User: The target is an ASCH domain-containing protein from Methylobacteriaceae.

Target sequence: MVAYSFKARFAAPIVDRIKPHTLRNRRKRHARPGETLQLYTGMRTRHCRLIGTATCDRLQAISIDFTSSEPIWLCEVRHPEPSVFHEFGVSVPVTAPEAFAISDGFESLEDMARFWRDEHDVSEWDGILIGWDVTTLVLPEPREVAA

Starting minibinder sequence: QDDFGLEAIVHVRSPNRARVGLFVQGPGGDLRGAEPFDFPSSSETVEELLDELRRFHERMIDAVAAEYAAGNFDFDLDELAERVAQ

In silico complex, binder last:
């Protein structure tokens, strides 16, 4: 089970099953296909709220360059577990980068570019996409309402 | 039959330009990455460039294996990649 924190603006796209992934820096441990994801807003704060849980279904290496005519490139990560496999992957461009930006919870590709400039002070970035099967999304139970 | 994994992810920009990301999962399962870099090449086609990159990947596998065999589990991946890419 792996937890990821989101800015409040991304909670609705997750709940609405529009957003099936998150983009993160590469690190020692991310979720693997088959693992349960816990999706929060405000993790490690007193305002921490569970958005929901879902099953991870993919890891992809991602390369972003908002100054390029082909701004988003993906490569499948076949062996995300600690392993003895040597992999050589060639990234391929996302054919519909506007649709990708909307699926990531932005209003447009320009909105996504603006967010990256404002939050991360970059127009180029390399990282990892952690994706989940939206059909497995489980939302917290609503509070009971007295009859 | 190595006890580590070396991942190379290449973004081909032109017939002689590629950006390379390298990641090593060591015998203990920890992951390390090199700073992404532009691969030096004078290739004239994408096919030739990918051949060079596949050979670079193979040479990196051998170089990392040699470091682990020597007991150097904390080698500098960026320095190693620079030497191998020369």
């Amino acid at each position: 089970m792996v937890a990821y924190s989101f800015k409040a603006r991304f909670a609705a796209p997750i709940v609405d099953r529009i957003k099936p992934h998150t983009l993160r820096n590469r690190r020692k441990r991310h979720a693997r296909p088959g693992e349960t994801l816990q999706l929060y807003t405000g993790m490690r704060t007193r305002h921490c709220r569970l958005i929901g849980t879902a099953t991870c279904d993919r890891l992809q290496a991602i390369s972003i360059d908002f100054t390029s005519s082909e701004p988003i490139w993906l490569c499948e990560v076949r062996h995300p577990e600690p392993s003895v496999f040597h992999e050589f992957g060639v990234s391929v461009p996302v054919t519909a980068p506007e649709a990708f930006a909307i699926s990531d919870g932005f209003e447009s590709l320009e909105d996504m570019a603006r967010f990256w400039r404002d939050e991360h002070d970059v127009s180029e970035w390399d990282g990892i996409l952690i994706g989940w099967d939206v059909t497995t999304l489980v939302l917290p139970e609503p509070r009971e309402v007295a009859a | 039959q190595d006890d580590f994994g070396l991942e190379a992810i290449v973004h081909v920009r032109s017939p002689n330009r590629a950006r390379v990301g390298l990641f090593v999962q060591g015998p203990g399962g920890d992951l390390r990455g090199a700073e992404p870099f532009d691969f030096p090449s004078s290739s004239e086609t994408v096919e030739e460039l990918l051949d060079e990159l596949r050979r670079f990947h193979e040479r990196m596998i051998d170089a990392v294996a040699a470091e682990y065999a020597a007991g150097n589990f904390d080698f500098d991946l960026d320095e190693l990649a620079e030497r191998v890419a020369q």

Model: Every structure and every judgment of binding here comes from computation, not from experiment.

User: The first trial makes Leu6Ile/Glu7Pro in the binder's first strand. How does it rank?

Model: Far worse than the starting sequence, with no reliable pose. Binder Leu6 had backbone hydrogen bonds to target His86 and Glu87, and binder Glu7 a salt bridge to target Arg26. Proline removes that charge and probably distorts the strand, though the substitutions are not tested separately.

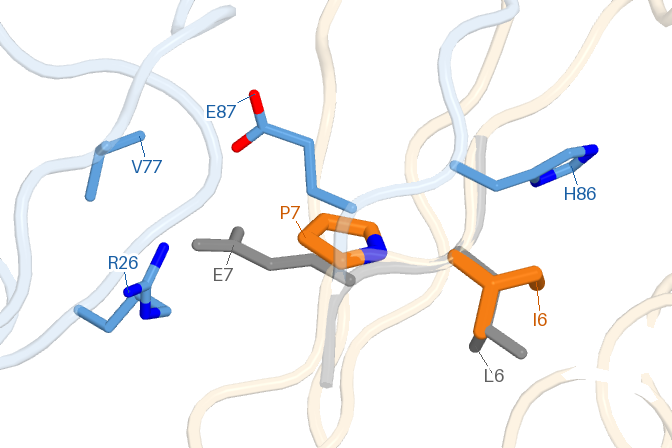
Leu6Ile/Glu7Pro laid onto the earlier pose near target Arg26, His86 and Glu87, with old side chains gray, new ones orange and target residues blue. Throughout, dashed lines are the polar contacts of just the one model drawn; the text counts only contacts that most of the models share.

User: What about Glu7Phe/Ile61Tyr?

Model: This also ranks far worse, and the binder cannot be placed with confidence. It gives up the partner for target Arg26 and enlarges Ile61, a first-helix residue that rested against target His86. Either could be responsible.

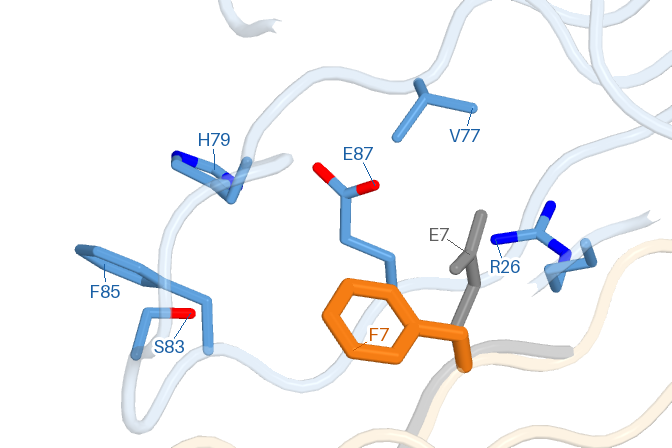
Glu7Phe overlaid on the earlier pose near target Arg26 and Glu87.

User: And Ile9Lys, in the first strand?

Model: It ranks worse. Binder Ile9 lay against target Ala61 and Cys75. Lysine keeps Cys75 and reaches target Ser63 with a hydrogen bond and Asp126 with a salt bridge, but binder Gly5 loses its backbone bond to target Ser83. This small nonpolar patch seems to prefer isoleucine.

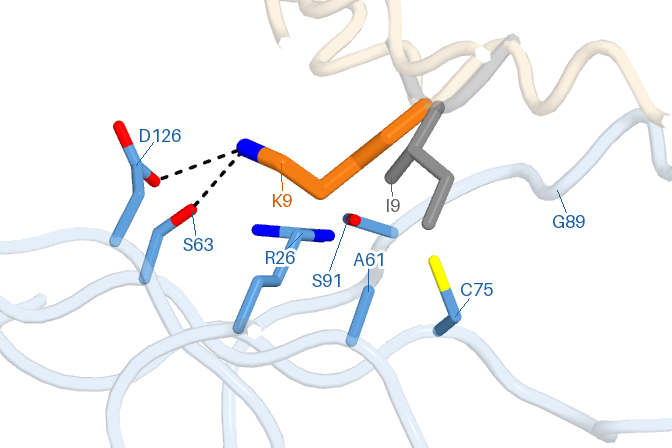
Ile9Lys with target Ala61, Ser63, Cys75 and Asp126.

User: How does Gly5Asn/Leu6Tyr do?

Model: Worse than the parent sequence, which is still the starting design. Both new residues hydrogen-bond to the backbone of target Phe85, but binder Gly5 and Gln25 had bonds to target Ser83, and Asp2 and Leu6 to target His86, and all of these go. The new arrangement apparently does not repay those losses.

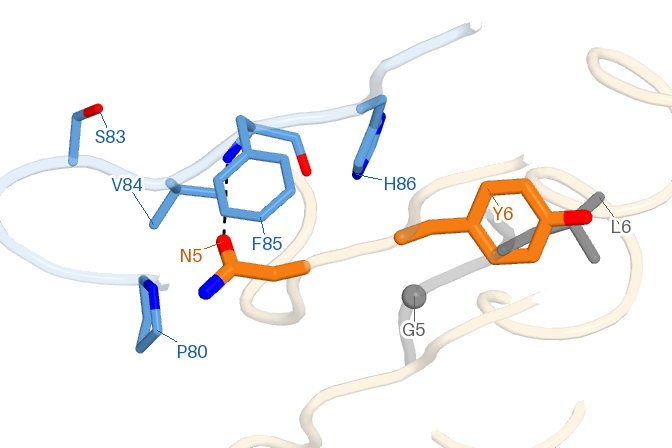
Gly5Asn/Leu6Tyr beside target Ser83, Phe85 and His86.

User: What does Val12Glu do, further along that strand?

Model: The design ranks far worse and has no dependable pose. Binder Val12 only grazed target Trp73, so the contacts do not explain this. A charge here may disturb the binder's own fold.

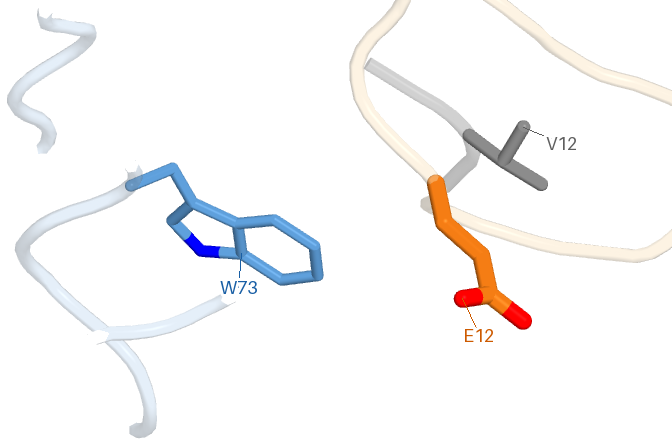
Val12Glu superimposed on the earlier pose near target Trp73.

User: Next is His11Tyr/Phe23Pro.

Model: That pair ranks far worse. Binder His11 touched target Trp73, and tyrosine adds target Ser63 and Ser91. However, proline in the second strand scarcely reaches target Arg26, which Phe23 covered, and binder Leu6 loses its backbone pairing with target Glu87. Proline is a plausible but unproven cause.

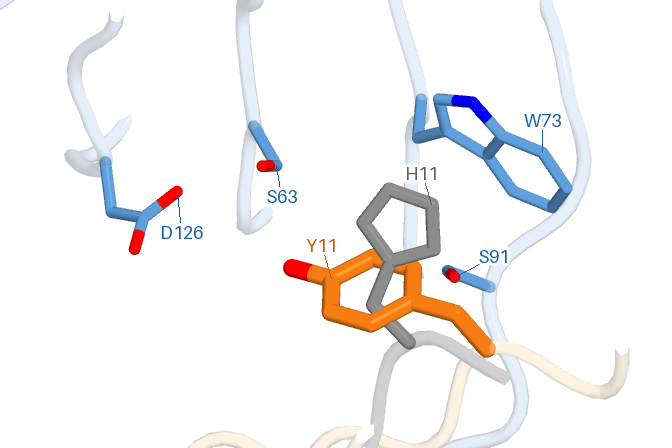
His11Tyr with target Ser63, Trp73 and Ser91.

User: And Asp2Tyr/Ala8Tyr/Phe23Val?

Model: Far worse, without a trustworthy pose. In the parent sequence, Asp2 hydrogen-bonds to target His86, Ala8 pairs with the backbone of target Glu87 and Gly89, and Phe23 covers target Arg26. With all of them changed together, none can be singled out.

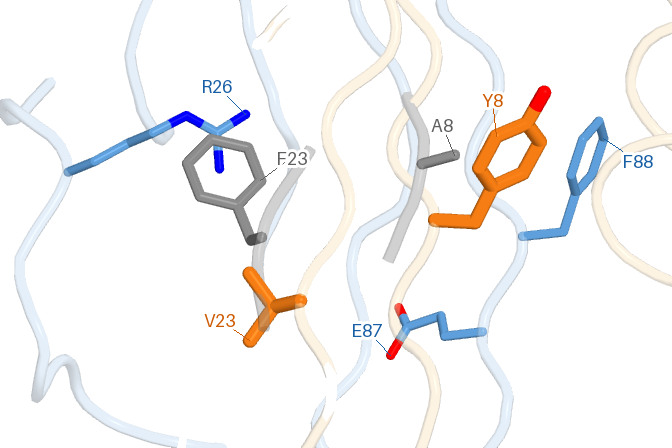
Ala8Tyr and Phe23Val near target Arg26, Glu87 and Phe88.

User: What happens with Ile9Asn/Val10Pro/Leu53Pro?

Model: It ranks far worse, and no convincing complex emerges. Binder Val10 paired with the backbone of target Gly89 and Ser91 and, like helix residue Leu53, leaned on target Phe88. Proline lacks the amide hydrogen that strands and helices use, while asparagine makes position 9 polar, so each change could hurt.

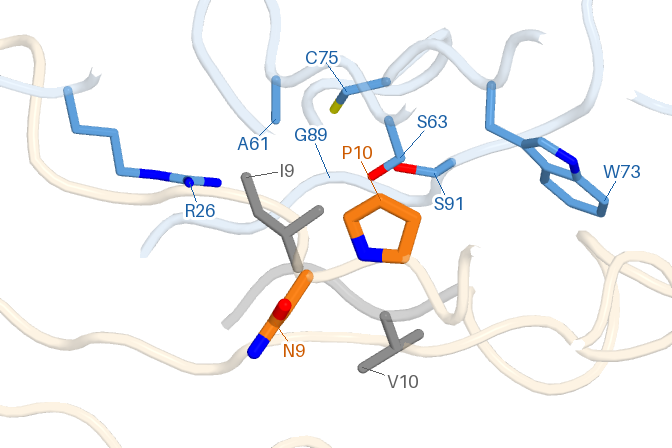
Val10Pro and Ile9Asn near target Cys75, Gly89 and Ser91.

User: What about Leu53Tyr alone?

Model: This single substitution ranks far worse. Tyrosine still meets target Phe88, and binder His11 gains a hydrogen bond to target Ser91, but binder Val10 loses target Val90 and Gly5 loses target Ser83. The larger ring may push the neighboring strand out of position.

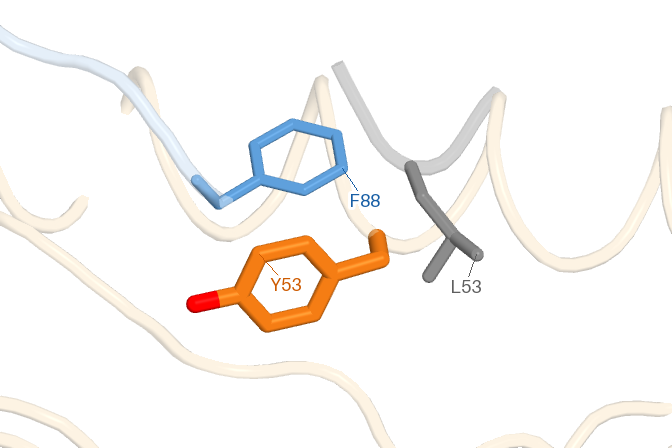
Leu53Tyr against target Phe88.

User: How does Leu6Arg/Arg54Met fare?

Model: It ranks far worse, with the pose left uncertain. Binder Arg54 lay against target Phe88, while Leu6 bonded to the target through its backbone. Leucine's side chain may support the binder's fold, but this pair cannot establish that.

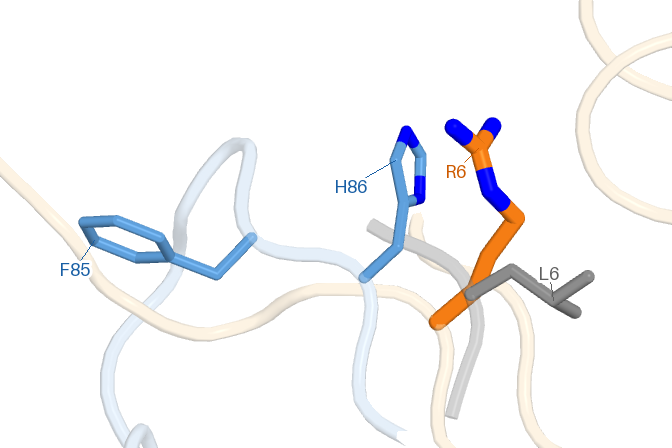
Leu6Arg placed on the earlier pose near target Phe85 and His86.

User: And His57Phe/Asp74Gly?

Model: This ranks better and becomes the parent sequence. In the first helix, Phe57 keeps histidine's contacts with target His86, Glu87 and Phe88, without its hydrogen bond to the Glu87 backbone. Binder His11 gains a bond to target Ser63, and Gln25 loses its bond to target Ser83. A nonpolar ring plausibly suits this aromatic patch, but loop position 74 could contribute despite having no steady target contact.

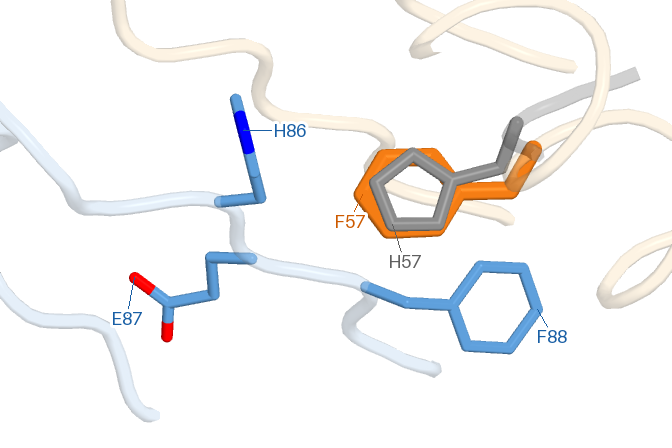
His57Phe with target His86, Glu87 and Phe88.

User: On that background, what does Phe4Ser/Leu50Tyr do?

Model: It ranks far worse and yields no reliable pose. Binder Phe4, in a loop, touched target His86, and Leu50, in the first helix, touched target Val90. Losing the ring or crowding Val90 could each explain it.

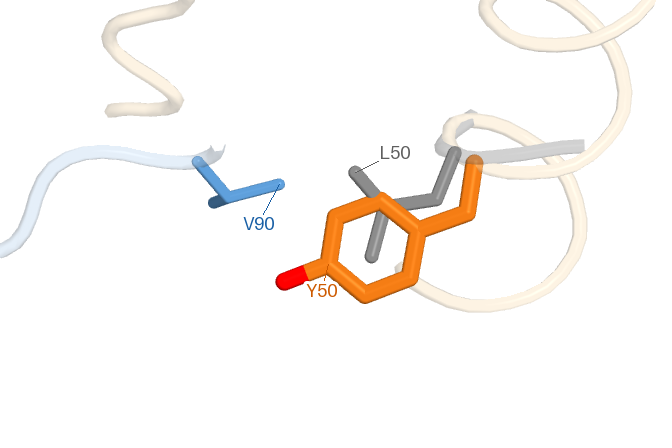
Leu50Tyr overlaid on the earlier pose near target Val90.

User: What about Ala8Gln/His11Asn/Gly33Arg?

Model: The combination ranks better and is carried forward. Binder Gln8 keeps the backbone pairing and adds contact with target Phe88. Asn11 retains target Ser63 and Trp73 and now hydrogen-bonds to target Ser91. In the third strand, where glycine had no steady contact, Arg33 forms a salt bridge with target Asp126. Binder Arg13 also reaches Trp73, and Gln25 regains Ser83. No substitution earns the credit alone.

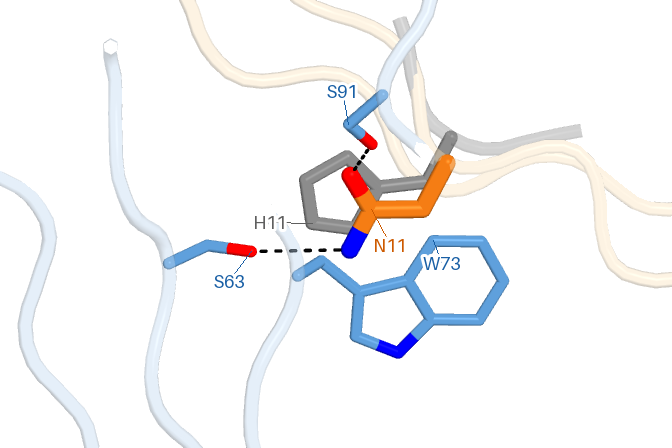
His11Asn with target Ser63, Trp73 and Ser91.

User: And Leu6Phe/Asn11Arg?

Model: Far worse than the new parent sequence, with no confident placement. Binder Asn11 bridged target Ser63 and Ser91, where arginine may be too long. Leu6, which paired with the backbone of target Phe85 and Glu87, changes too, so the cause stays open.

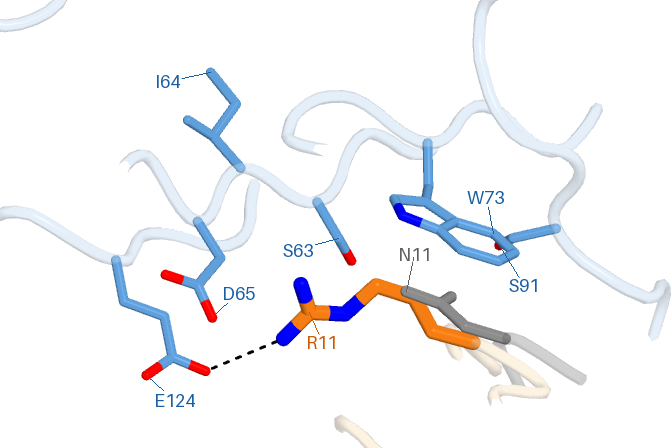
Asn11Arg near target Ser63, Trp73 and Ser91.

User: How does Phe23Arg rank?

Model: Far worse, and the pose becomes unreliable. Binder Phe23 lay against target Arg26 and Asp126. An aromatic face suits an arginine neighbor, whereas another positive charge probably repels it.

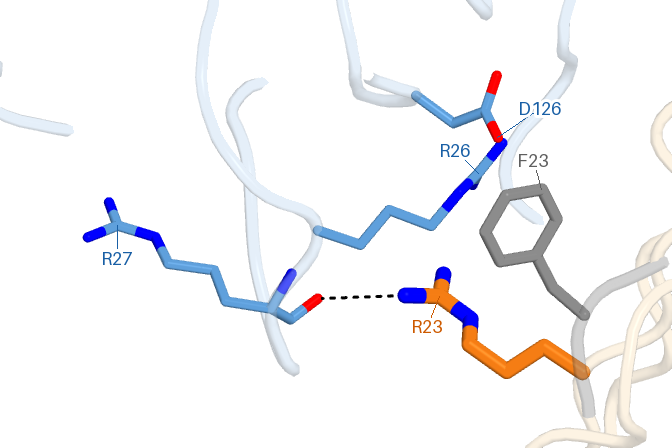
Phe23Arg near target Arg26, Arg27 and Asp126.

User: What about Glu7Tyr?

Model: It ranks far worse. Tyrosine rests against target Glu87 and removes the like-charge approach that binder Glu7 made there, but the salt bridge to target Arg26 is gone. That bridge appears to matter more, consistent with the earlier proline and phenylalanine variants.

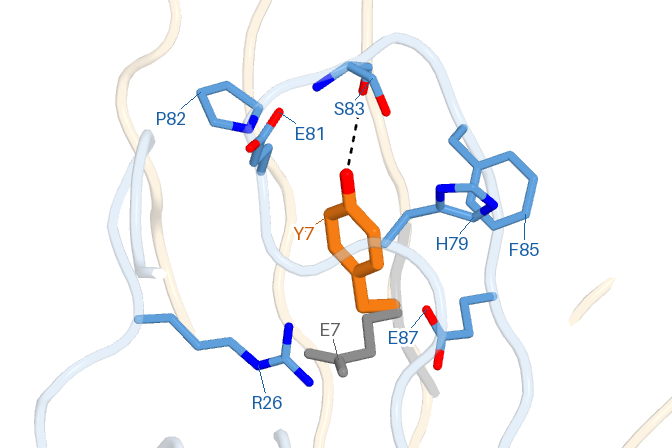
Glu7Tyr with target Arg26 and Glu87.

User: And Gly21Phe, in the second strand?

Model: This one ranks better and becomes the parent sequence. Binder Gly21 had no steady target contact, whereas the ring lies against target Ser63 and Asp126. Binder Ile9 loses target Ala61 and Phe23 loses Asp126, but filling the apparent gap seems to outweigh that.

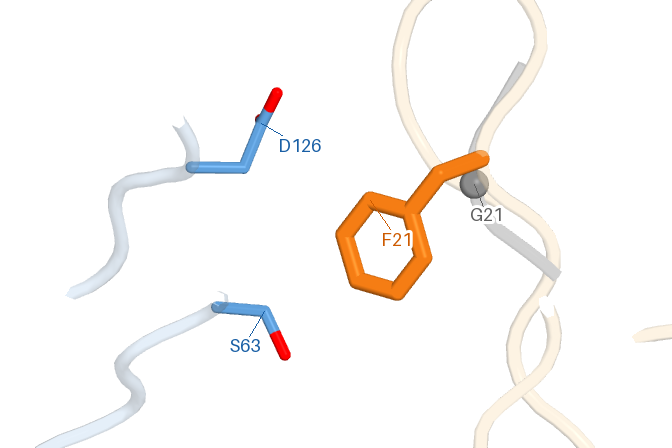
Gly21Phe against target Ser63 and Asp126.

User: What does Phe4Leu do?

Model: It ranks worse. Binder Phe4 sat against target His86, while leucine only brushes target Val84. Binder Asp2 also loses His86, and Leu6 its backbone pairing with target Glu87. The ring may hold this end of the binder in place.

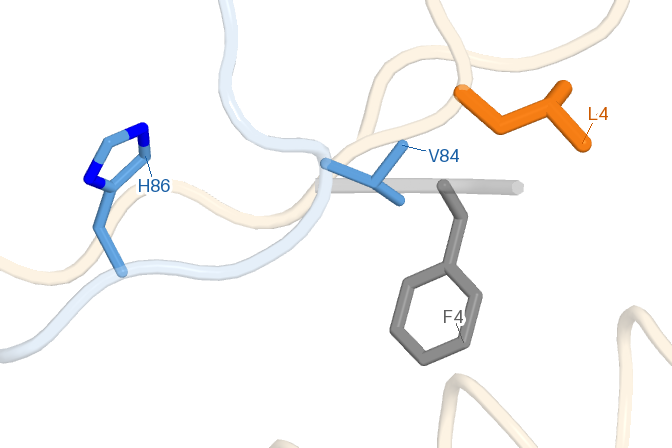
Phe4Leu near target Val84 and His86.

User: Which design is best overall, and what does this target want?

Model: The best carries Ala8Gln/His11Asn/Gly21Phe/Gly33Arg/His57Phe/Asp74Gly. It ranks far better than the start, with a confidently predicted interface.

Final sequence: QDDFGLEQIVNVRSPNRARVFLFVQGPGGDLRRAEPFDFPSSSETVEELLDELRRFFERMIDAVAAEYAAGNFGFDLDELAERVAQ

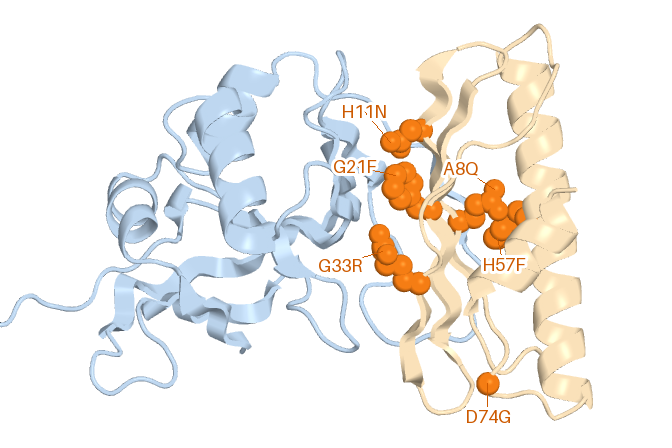
The final complex, with the target pale blue, the binder pale orange and the changed side chains as orange spheres.

The predictions favor a binder strand whose positions 6, 8 and 10 pair with the target backbone from Glu87 to Ser91. Target Arg26 wants an acidic partner at binder position 7 and an aromatic ring at 23. Target His86 and Phe88 favor close packing, from binder Phe4, Val10, Leu53 and probably Phe57. Binder position 9 does better nonpolar against target Cys75, and a ring at 21 helps beside target Ser63 and Asp126. A short polar residue at 11 for the target's serines and a positive charge at 33 for Asp126 are supported only in combination.

The predictions argue against losing the Arg26 salt bridge, introducing charge at binder positions 9, 12 or 23, putting tyrosine at 53, or removing the ring at 4. Every variant that puts proline into an interface strand or helix also ranks far worse, though always alongside other substitutions.